# Mutations at an antibody interface with a (2Fe-2S)-binding protein

The target is a (2Fe-2S)-binding protein from Pseudomonadota, possibly one domain of a longer chain. Its site combines short helices and loops, with exposed hydrophobic side chains set among several lysines. The binder is an antibody Fv.

Target sequence: MPIVTFHKNGQTYRDEVAPKSNLVVRAGIKAYPYPHLQYQCGMGKCATCATRVLSGAEHLPPPNWKEKKQLGERLDQGWRLTCQLWIEHDIELQQD

Starting heavy and light chains: VH: QITLKESGPTLVKPTQTLTLTCTFSGFSLDEYDVWASWIRQPPGKALEWLASIFPNDDKLYNPSLKSRLTVTKDTSKNQVVLTMTNMDPVDTATYYCARIHVSPLDYWGQGTLVTVSS VL: DIQMTQSPSSLSTSVGDRVTITCRASQDVDLDVAWYQQKPGKAPKLLIYDATSLYSGVASRFSGSGSGTDFTFTISSLQPEDVATYFCQQGLLFRYTFGQGTKLEIK

A model of the two together, with the target as the first chain:
Amino acid sequence: MPIVTFHKNGQTYRDEVAPKSNLVVRAGIKAYPYPHLQYQCGMGKCATCATRVLSGAEHLPPPNWKEKKQLGERLDQGWRLTCQLWIEHDIELQQD
Amino acid sequence: QITLKESGPTLVKPTQTLTLTCTFSGFSLDEYDVWASWIRQPPGKALEWLASIFPNDDKLYNPSLKSRLTVTKDTSKNQVVLTMTNMDPVDTATYYCARIHVSPLDYWGQGTLVTVSS
Amino acid sequence: DIQMTQSPSSLSTSVGDRVTITCRASQDVDLDVAWYQQKPGKAPKLLIYDATSLYSGVASRFSGSGSGTDFTFTISSLQPEDVATYFCQQGLLFRYTFGQGTKLEIK
């Protein structure tokens, strides 16, 4: 099972997730205890769910068109829209 | 060509359990960013969302119907299955399955009319 | 849950006319609104998503606008093939609700 390491406001959260989990979907259906992950739209029309991928980026698909629209040059700095990430491998995310 | 096809009984008796299958072609339910929903439409009435099943097998149900609904998927058969218990004549509707991929409900099956009567 | 109140419930107008249909959400749904066309005996077809985005292959006479709670769907010049029922849908937090529909007819 993939391990998600999530950093926010000086705190680190670690949890196992099922393969193909989306943290924003799980938060929205209240099945996953990620109350610290900030998100709003859940569908890639804003950048509120943006996180910086500190490790595990090599396992992610290329950014989709929504990520390109919302993030622009931040994609080159390792930012992704968390609502657009379907986690299959260990990943380390930072939101702050 | 992406298609979805609902199959199952068209007539059930009150109190019986309905089981419907949606078979997907032209894409795989094993894809990481594709999920499915069941929606119904009583004759002459609005669409009502029933359930969704996500890529990681998480499930979400319409709260008013949650106790009666179960959704599962079988990626080896490229199928999603809806079970609805304790059917009543008010549950008479056309039942659709639909796909979500980046856009909401972008492909729909043709629907199957399920009639609930004695 | 979030209710979608759609108006009018039916509309009869002429080929070439501008058609306007509205939906009001019972709470702020941001841009998470889609519009569908449904012909008798057929499944709905997606026309507009994210309130304003035209789905692939959909004619440019169809458009959507709005945000928050008030949404508008427009057919700029009605064609004979547009006779159908039209539905709005919100999808906030993956919990879909639909408007009651607008039956569009040609005089």

All structures and all changes in binding described here are computed predictions, and none has been checked by experiment. Residues are numbered sequentially along each chain, not by an antibody scheme, and binder residues are marked heavy or light. Each candidate is made from, and compared with, the best design so far, called the template.

## The heavy-chain contacts around target Lys20 and Ile29

The first candidate carries heavy p.Lys59Arg, at a CDR-H2 position that only grazes target Ile29. With this mutation, the binder is predicted to bind about as before, and the template stays. Arginine grazes the same residue, so exchanging positive side chains at this margin probably matters little, although a salt bridge from light Asp50 to target Lys66 disappears elsewhere.

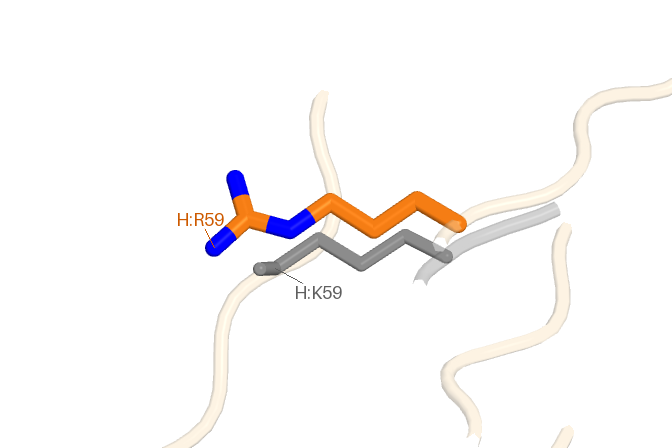
Heavy p.Lys59Arg is shown with the old side chain gray and the new one orange; target residues, blue in close-ups, are too distant to appear here. Dashes in these pictures mark polar contacts in a single prediction; the description keeps to bonds found in a majority of the models.

The next candidate combines heavy p.Pro55Glu + heavy p.Val102Met + light p.Asp32Ile. The proline rests against target Lys20 and Trp86, the valine makes a backbone hydrogen bond to target Lys66, and the aspartate lies against target Met43. Here the mutations lower predicted binding and are dropped. No reliable bound arrangement emerges. Placing a charge beside the target tryptophan may be costly, but the three effects cannot be separated.

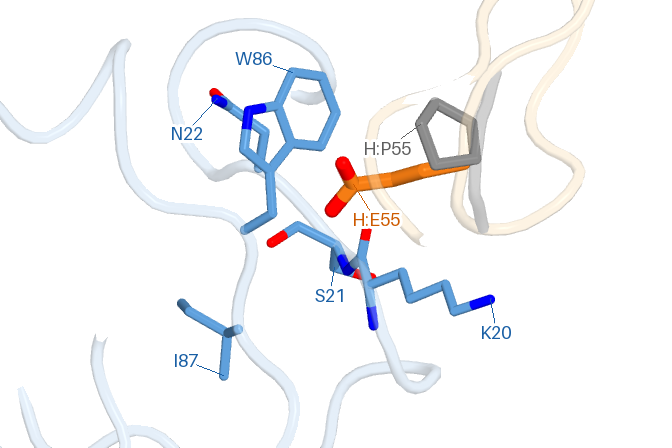
Heavy p.Pro55Glu is laid onto the template's pose beside target Lys20, Ser21, Asn22 and Trp86.

Heavy p.Tyr32Arg + heavy p.Asn56Asp replaces a CDR-H1 tyrosine touching target Lys20 and Trp86, and a CDR-H2 asparagine that touches target Lys20 and hydrogen-bonds to Ser21. This variant's predicted engagement with the target fades, so the template is retained. Its placement is too uncertain to assign contacts. Repulsion between the new arginine and target Lys20 is one possible cause.

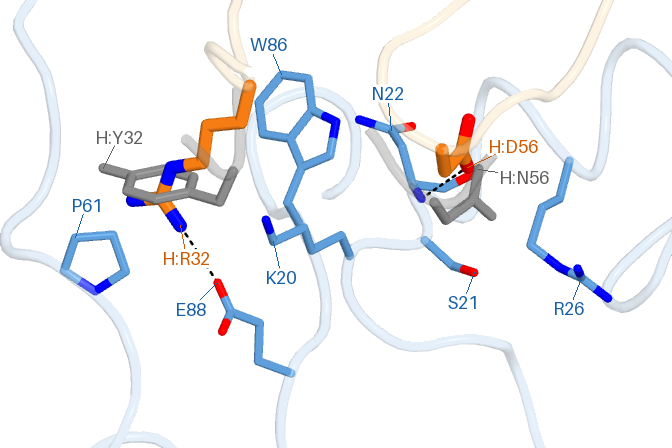
Heavy p.Tyr32Arg + heavy p.Asn56Asp is shown with target Lys20, Ser21, Arg26, Trp86 and Glu88.

A broader candidate is heavy p.Asp30Arg + heavy p.Asn56Gln + light p.Asp32Phe + light p.Arg95Phe. Heavy Asp30 forms a salt bridge and a backbone hydrogen bond with target Lys20, and heavy Asn56 contacts target Lys20 and Ser21. Light Asp32 meets target Met43, while light Arg95 hydrogen-bonds to the backbone of target Gly28. Relative to the template, the set is predicted to be detrimental to binding, and it is discarded. The complex cannot be modelled with confidence, though reversing a charge that faces a lysine plausibly contributes.

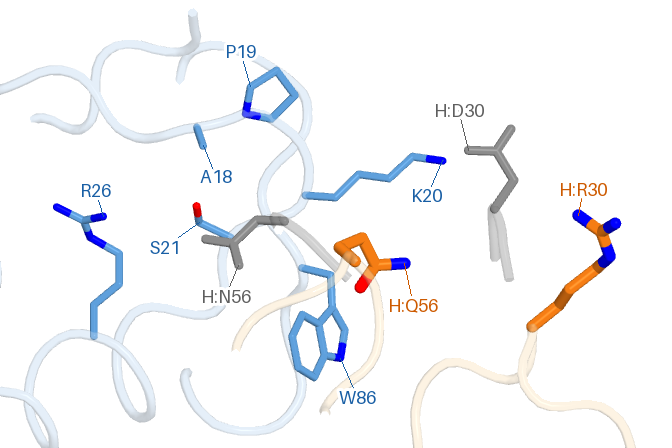
Heavy p.Asp30Arg + heavy p.Asn56Gln is shown near target Lys20, Ser21, Arg26 and Trp86.

Heavy p.Tyr32Ser + light p.Leu92His changes the tyrosine against target Lys20 and Trp86, along with a CDR-L3 leucine lacking any steady target contact. Upon these mutations, the complex is predicted to form more readily, and the candidate becomes the template. The serine keeps the contact with target Lys20 but gives up Trp86, and the histidine just reaches target Gln40. Relief of crowding or a more polar light-chain edge could be responsible.

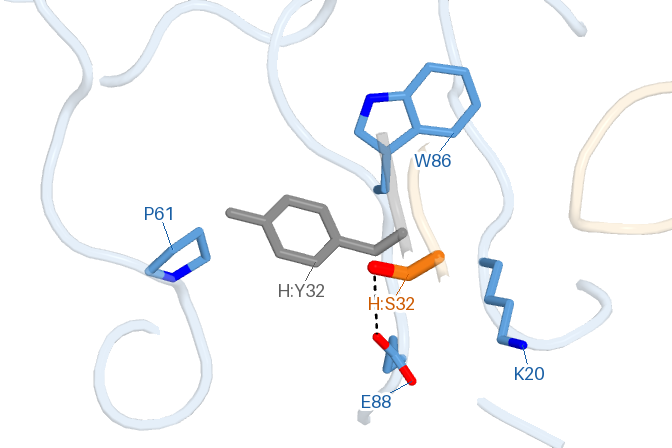
Heavy p.Tyr32Ser is shown with target Lys20, Pro61, Trp86 and Glu88.

## The surface from target Val25 through Met43 to Lys66

The following candidate is heavy p.Asn56Ser + light p.Asp30His + light p.Leu31Ser + light p.Phe94Arg. Beforehand, the asparagine contacts target Lys20 and Ser21, and the aspartate grazes target Cys41. The leucine meets target Lys45 through packing and a backbone hydrogen bond, and the phenylalanine rests on target Val25. Carrying this set, the binder is expected to bind more readily, and all four mutations enter the template.

Light Arg94 lies against target Val25, Met43 and Trp86 and hydrogen-bonds to the backbone of Gly42 and Cys83. Light His30 meets target Lys45 and Cys46, light Ser31 skims target Lys45 and Lys69, and heavy Ser56 stays against target Ser21. Wider coverage of the target loop around Met43 may outweigh losses such as the bond from light Arg95 to target Gly28, but no single mutation can be credited.

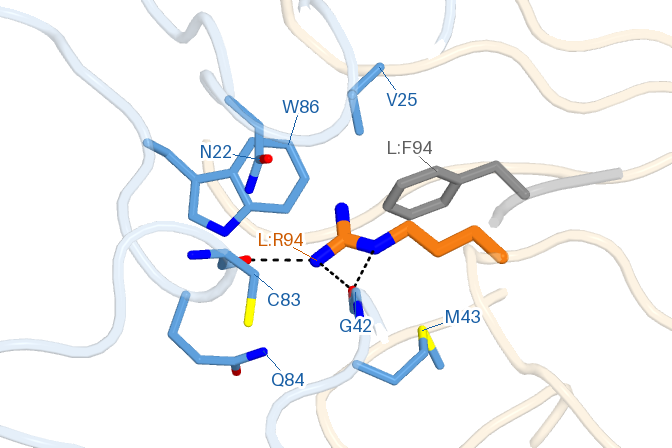
Light p.Phe94Arg is shown among target Val25, Gly42, Met43, Cys83 and Trp86.

Heavy p.Ser103Gln lengthens a CDR-H3 residue that has no consistent contact with the target. Here the mutation raises predicted binding and is carried forward. The glutamine has no consistent partner either, so the contacts do not explain the gain.

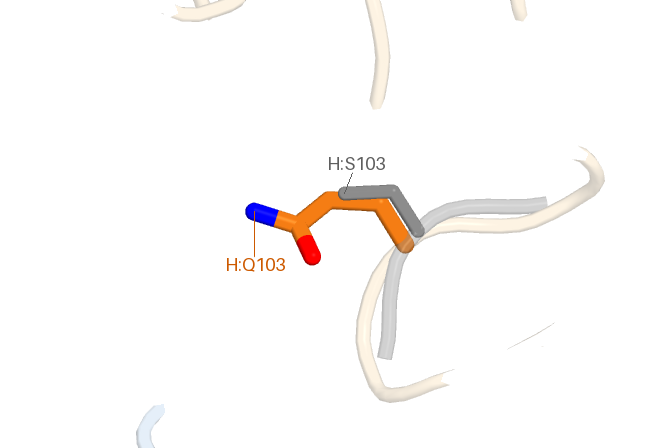
Heavy p.Ser103Gln is shown with no target residue near enough to be drawn.

Heavy p.Val102Ile enlarges its neighbour, which leans on target Trp65 and makes a backbone hydrogen bond to Lys66. The variant's modelled engagement remains about steady, and the template keeps valine. Isoleucine preserves both interactions, which suggests that either branched hydrophobic side chain fits.

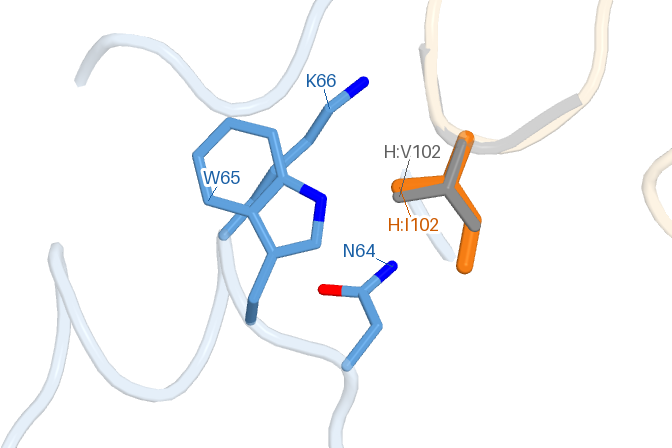
Heavy p.Val102Ile is shown beside target Asn64, Trp65 and Lys66.

Heavy p.Phe54Leu replaces a CDR-H2 ring lying against target Val25 and Trp86. Relative to the template, it is predicted to be strongly detrimental to binding and is not kept. No dependable pose is obtained. Leucine is also hydrophobic, so the broad, flat surface of the ring is probably what suits this patch.

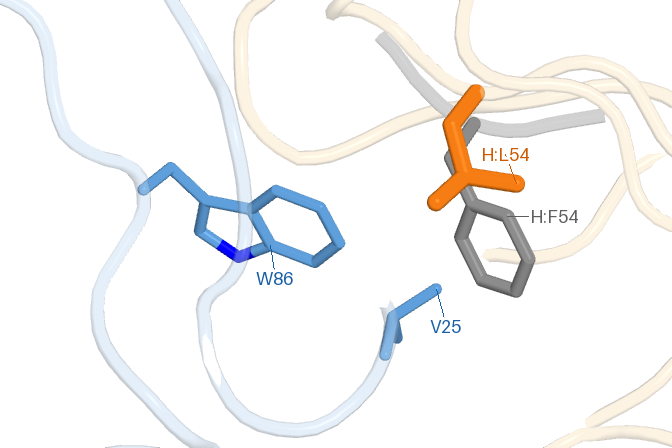
Heavy p.Phe54Leu is shown with target Val25 and Trp86.

Light p.Gly91Leu adds a side chain where CDR-L3 only brushes target Met43. Upon this mutation, the complex is predicted to form far less readily, and glycine stays. The leucine cannot be placed reliably against the target. It may lack room, or the loop may need a backbone shape that glycine adopts more easily.

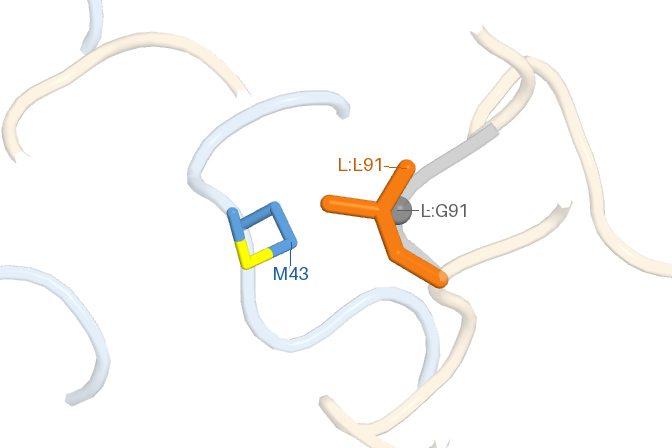
Light p.Gly91Leu is shown next to target Met43.

Heavy p.Ser32Tyr + light p.Ser31Leu + light p.Arg94Phe restores three starting residues. In the template, heavy Ser32 touches target Lys20 and hydrogen-bonds to Glu88, and light Ser31 skims target Lys45 and Lys69. Light Arg94 spans target Val25, Met43 and Trp86 while bonding to the backbone of Gly42 and Cys83. With these reversions, the binder is expected to bind far less readily, so the template stands.

The tyrosine keeps its predecessor's contacts and adds target Trp86, while the leucine grazes target Lys45. The phenylalanine meets target Val24 and Val25, without the arginine's hydrogen bonds. Starting contacts with target Arg26, Gly28 and Ile29 return, while heavy Phe54 leaves target Trp86, heavy Val102 leaves target Trp65 and light His30 leaves target Lys45. This suggests that the binder slips back toward its original seating.

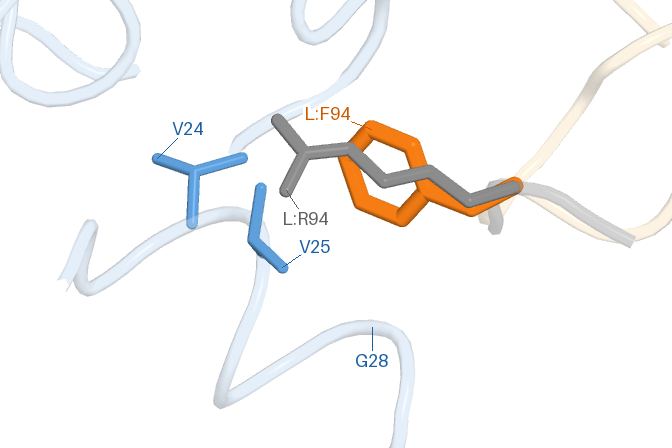
Light p.Arg94Phe is shown with the template laid onto the new pose, near target Val24, Val25 and Gly28.

Another combination is heavy p.Val102Ile + heavy p.Pro104Leu + light p.Arg94Phe. The valine contacts target Trp65 and Lys66, the proline has no steady partner, and the arginine contacts target Val25, Gly42, Met43, Cys83 and Trp86. This variant's predicted engagement intensifies, and it becomes the template.

Light Phe94 now covers target Val24, Val25 and Gly42. Heavy Ile102 retains the backbone bond to target Lys66, and heavy Leu104 makes no steady contact. Between them, heavy Gln103 gains packing with target Met43 and hydrogen bonds to Lys66 and the Gly42 backbone. Removing the proline may let CDR-H3 settle differently, although that mutation is not isolated. Light Phe94 thus appears in both a loss and a gain, so its value seems to depend on the accompanying residues.

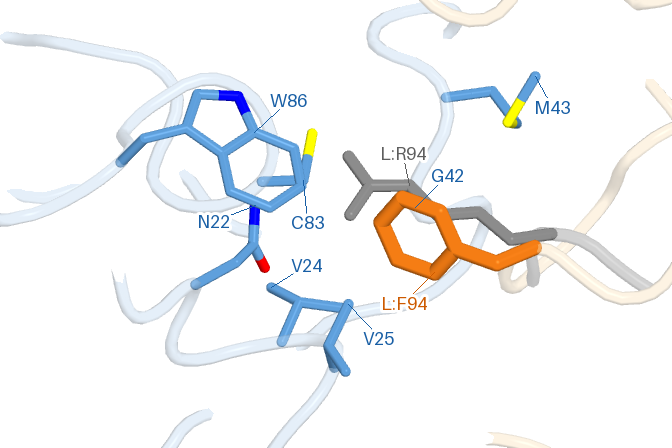
Light p.Arg94Phe is shown among target Val24, Val25, Gly42, Met43, Cys83 and Trp86.

Heavy p.Gln103Gly + light p.Val29Ile alters that glutamine, which now contacts target Gly42, Met43, Lys66 and Gln84, and a CDR-L1 valine with no regular target contact. Relative to the template, the pair is predicted to benefit binding and is adopted. The glycine only brushes target Met43 and Lys66, and light Ile29 has no steady partner. However, light Phe94 and light Tyr96 now close against target Met43, and heavy Ile102 against target Lys66. Closer packing by neighbours may repay the lost hydrogen bonds, though an indirect effect of light Ile29 is also possible.

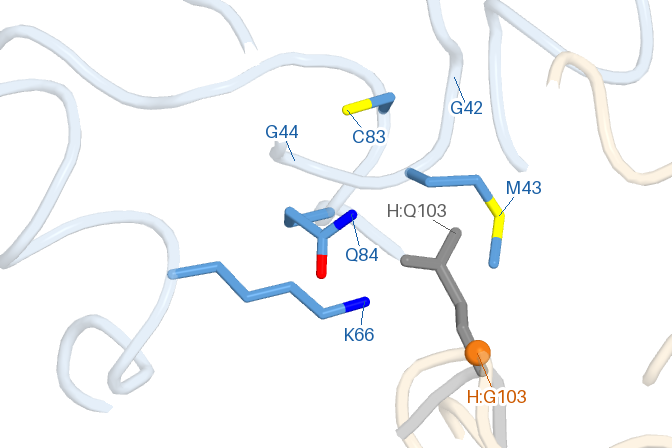
Heavy p.Gln103Gly is shown with target Gly42, Met43, Lys66 and Gln84.

## The CDR-H2 flank and the target loop from Gln40 to Cys46

Heavy p.Phe54Leu + light p.Ser31Phe changes the ring against target Val25 and Trp86 and the serine skimming target Lys45 and Lys69. Upon these mutations, the modelled complex forms far less readily, and neither is kept. The leucine still touches both partners, and the new phenylalanine lies along target Lys45. Elsewhere, some contacts appear, but heavy Ser32 loses its bond to target Glu88, heavy Pro55 leaves target Trp86, and heavy Ile102 loses its packing with target Lys66. Since heavy Leu54 alone gave a large predicted loss, it is the likelier cause.

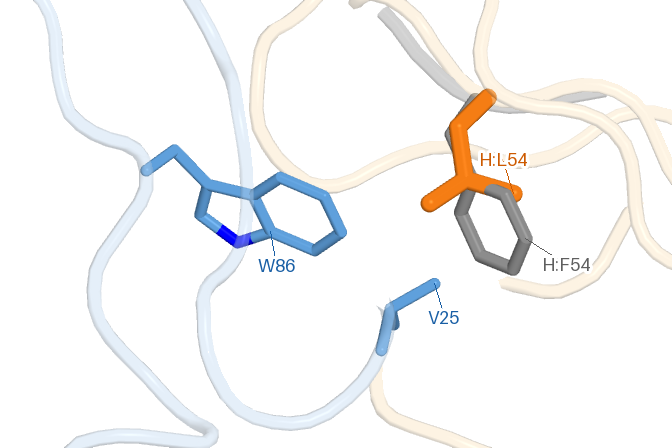
Heavy p.Phe54Leu is shown beside target Val25 and Trp86.

Heavy p.Asp58Tyr + heavy p.Leu60Trp introduces aromatic rings in CDR-H2. The aspartate lightly touches target Ser21, Val25, Arg26 and Ile29, and the leucine just reaches target Ile29. Bearing both, the binder is predicted to bind far less readily, leaving the template unchanged. No trustworthy arrangement emerges, perhaps because this margin cannot accommodate so much bulk.

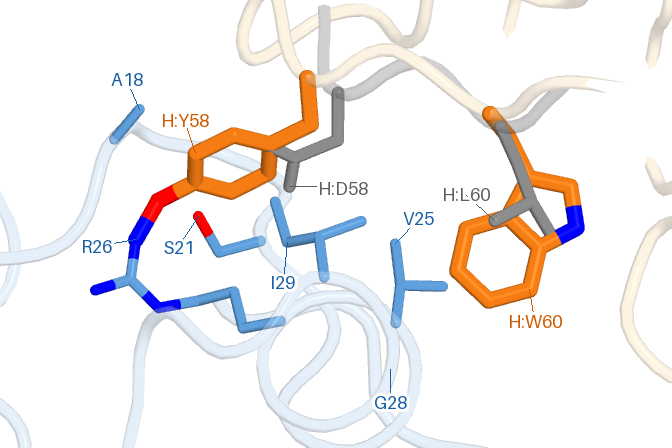
Heavy p.Asp58Tyr + heavy p.Leu60Trp is shown with target Ser21, Val25, Arg26 and Ile29.

Heavy p.Gly103Ala adds a methyl group where glycine brushes target Met43 and Lys66. Here the mutation lowers predicted binding and is set aside. Alanine contacts target Met43, while light Tyr96 loses its own contact with that residue, suggesting competition for space. Because glutamine earlier improved on serine, the preference for glycine probably reflects the present loop arrangement more than a general size rule.

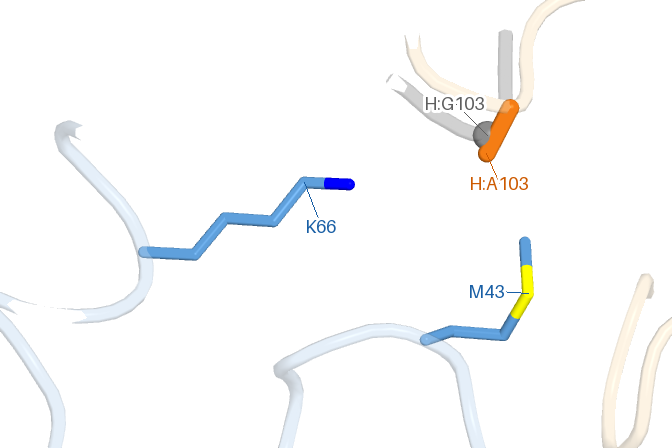
Heavy p.Gly103Ala is shown near target Met43 and Lys66.

Light p.His30Tyr exchanges the CDR-L1 ring resting on target Lys45 and Cys46. The variant's computed engagement remains about steady, and histidine is retained. Tyrosine keeps these contacts and adds packing and a hydrogen bond with target Gln40. That bond may do little more than replace one to water.

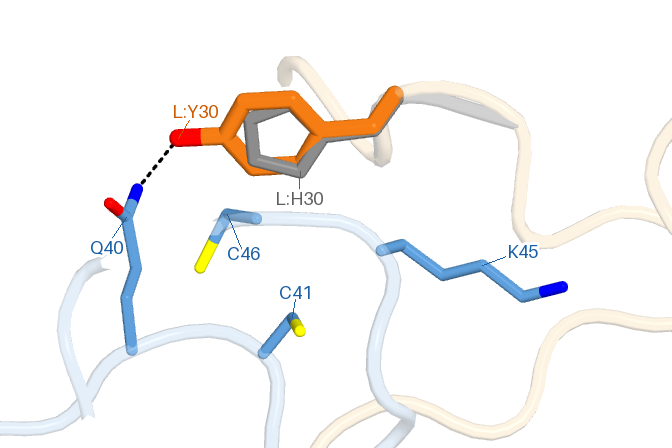
Light p.His30Tyr is shown with target Gln40, Cys41, Lys45 and Cys46.

Light p.Ser31Thr + light p.Tyr96Lys changes the serine near target Lys45 and Lys69 and the CDR-L3 tyrosine against target Met43. Relative to the template, the pair is predicted to be strongly detrimental to binding and is discarded. The threonine grazes target Lys45, and the lysine finds no steady partner. Packing with target Cys46, Trp65 and Lys66 is also lost elsewhere. Replacing a ring with a charge beside methionine is the more plausible cause, but it is not tested alone.

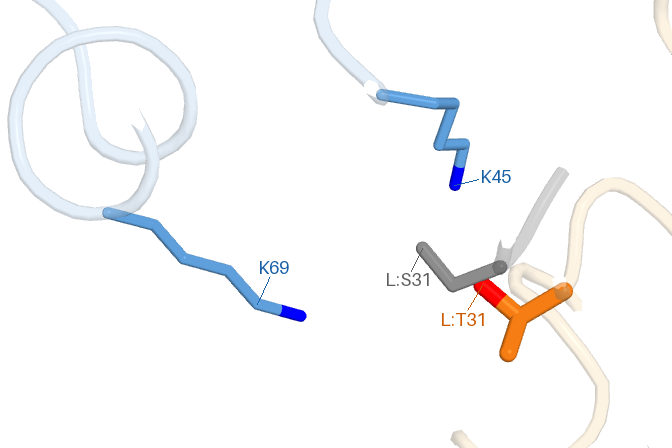
Light p.Ser31Thr is shown beside target Lys45 and Lys69.

## The interface as a whole

The best design is the template established by heavy p.Gln103Gly + light p.Val29Ile. It is predicted to bind far better than the start, with a confidently modelled interface. It differs from the start at heavy Ser32, Ser56, Ile102, Gly103 and Leu104, and at light Ile29, His30, Ser31 and His92.

Final heavy and light chains: VH: QITLKESGPTLVKPTQTLTLTCTFSGFSLDESDVWASWIRQPPGKALEWLASIFPSDDKLYNPSLKSRLTVTKDTSKNQVVLTMTNMDPVDTATYYCARIHIGLLDYWGQGTLVTVSS VL: DIQMTQSPSSLSTSVGDRVTITCRASQDIHSDVAWYQQKPGKAPKLLIYDATSLYSGVASRFSGSGSGTDFTFTISSLQPEDVATYFCQQGHLFRYTFGQGTKLEIK

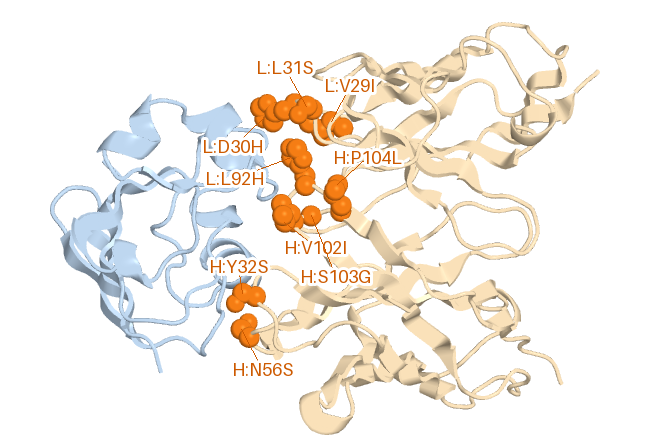
The whole final complex is shown with the target pale blue, the binder pale orange and side chains that differ from the start as orange spheres.

The predictions favor aromatic cover for the target's exposed hydrophobic residues. Heavy Phe54 bridges target Val25 and Trp86, supported at the tryptophan by heavy Asp33, Trp35 and Pro55. Light Phe94 and Tyr96 flank target Met43, and glycines at light 91 and heavy 103 appear to leave it room. Arginine also serves at light 94 in an earlier setting.

Around this core, they favor a branched hydrophobic residue at heavy 102, with its backbone bond to target Lys66, and histidine or tyrosine at light 30 against target Lys45 and Cys46. Light Asp50 pairs with target Lys45 and Lys69, light Tyr49 meets target Trp65, and light His92 and Leu93 lie along target Cys41. Serines suit heavy 32, heavy 56 and light 31, although that evidence comes only from combined mutations.

The predictions most directly disfavor leucine at heavy 54 or light 91, and alanine at heavy 103 in the final loop. With less certainty about the individual mutations, they also argue against arginines facing target Lys20, paired bulky rings at heavy 58 and 60, and lysine in place of light Tyr96.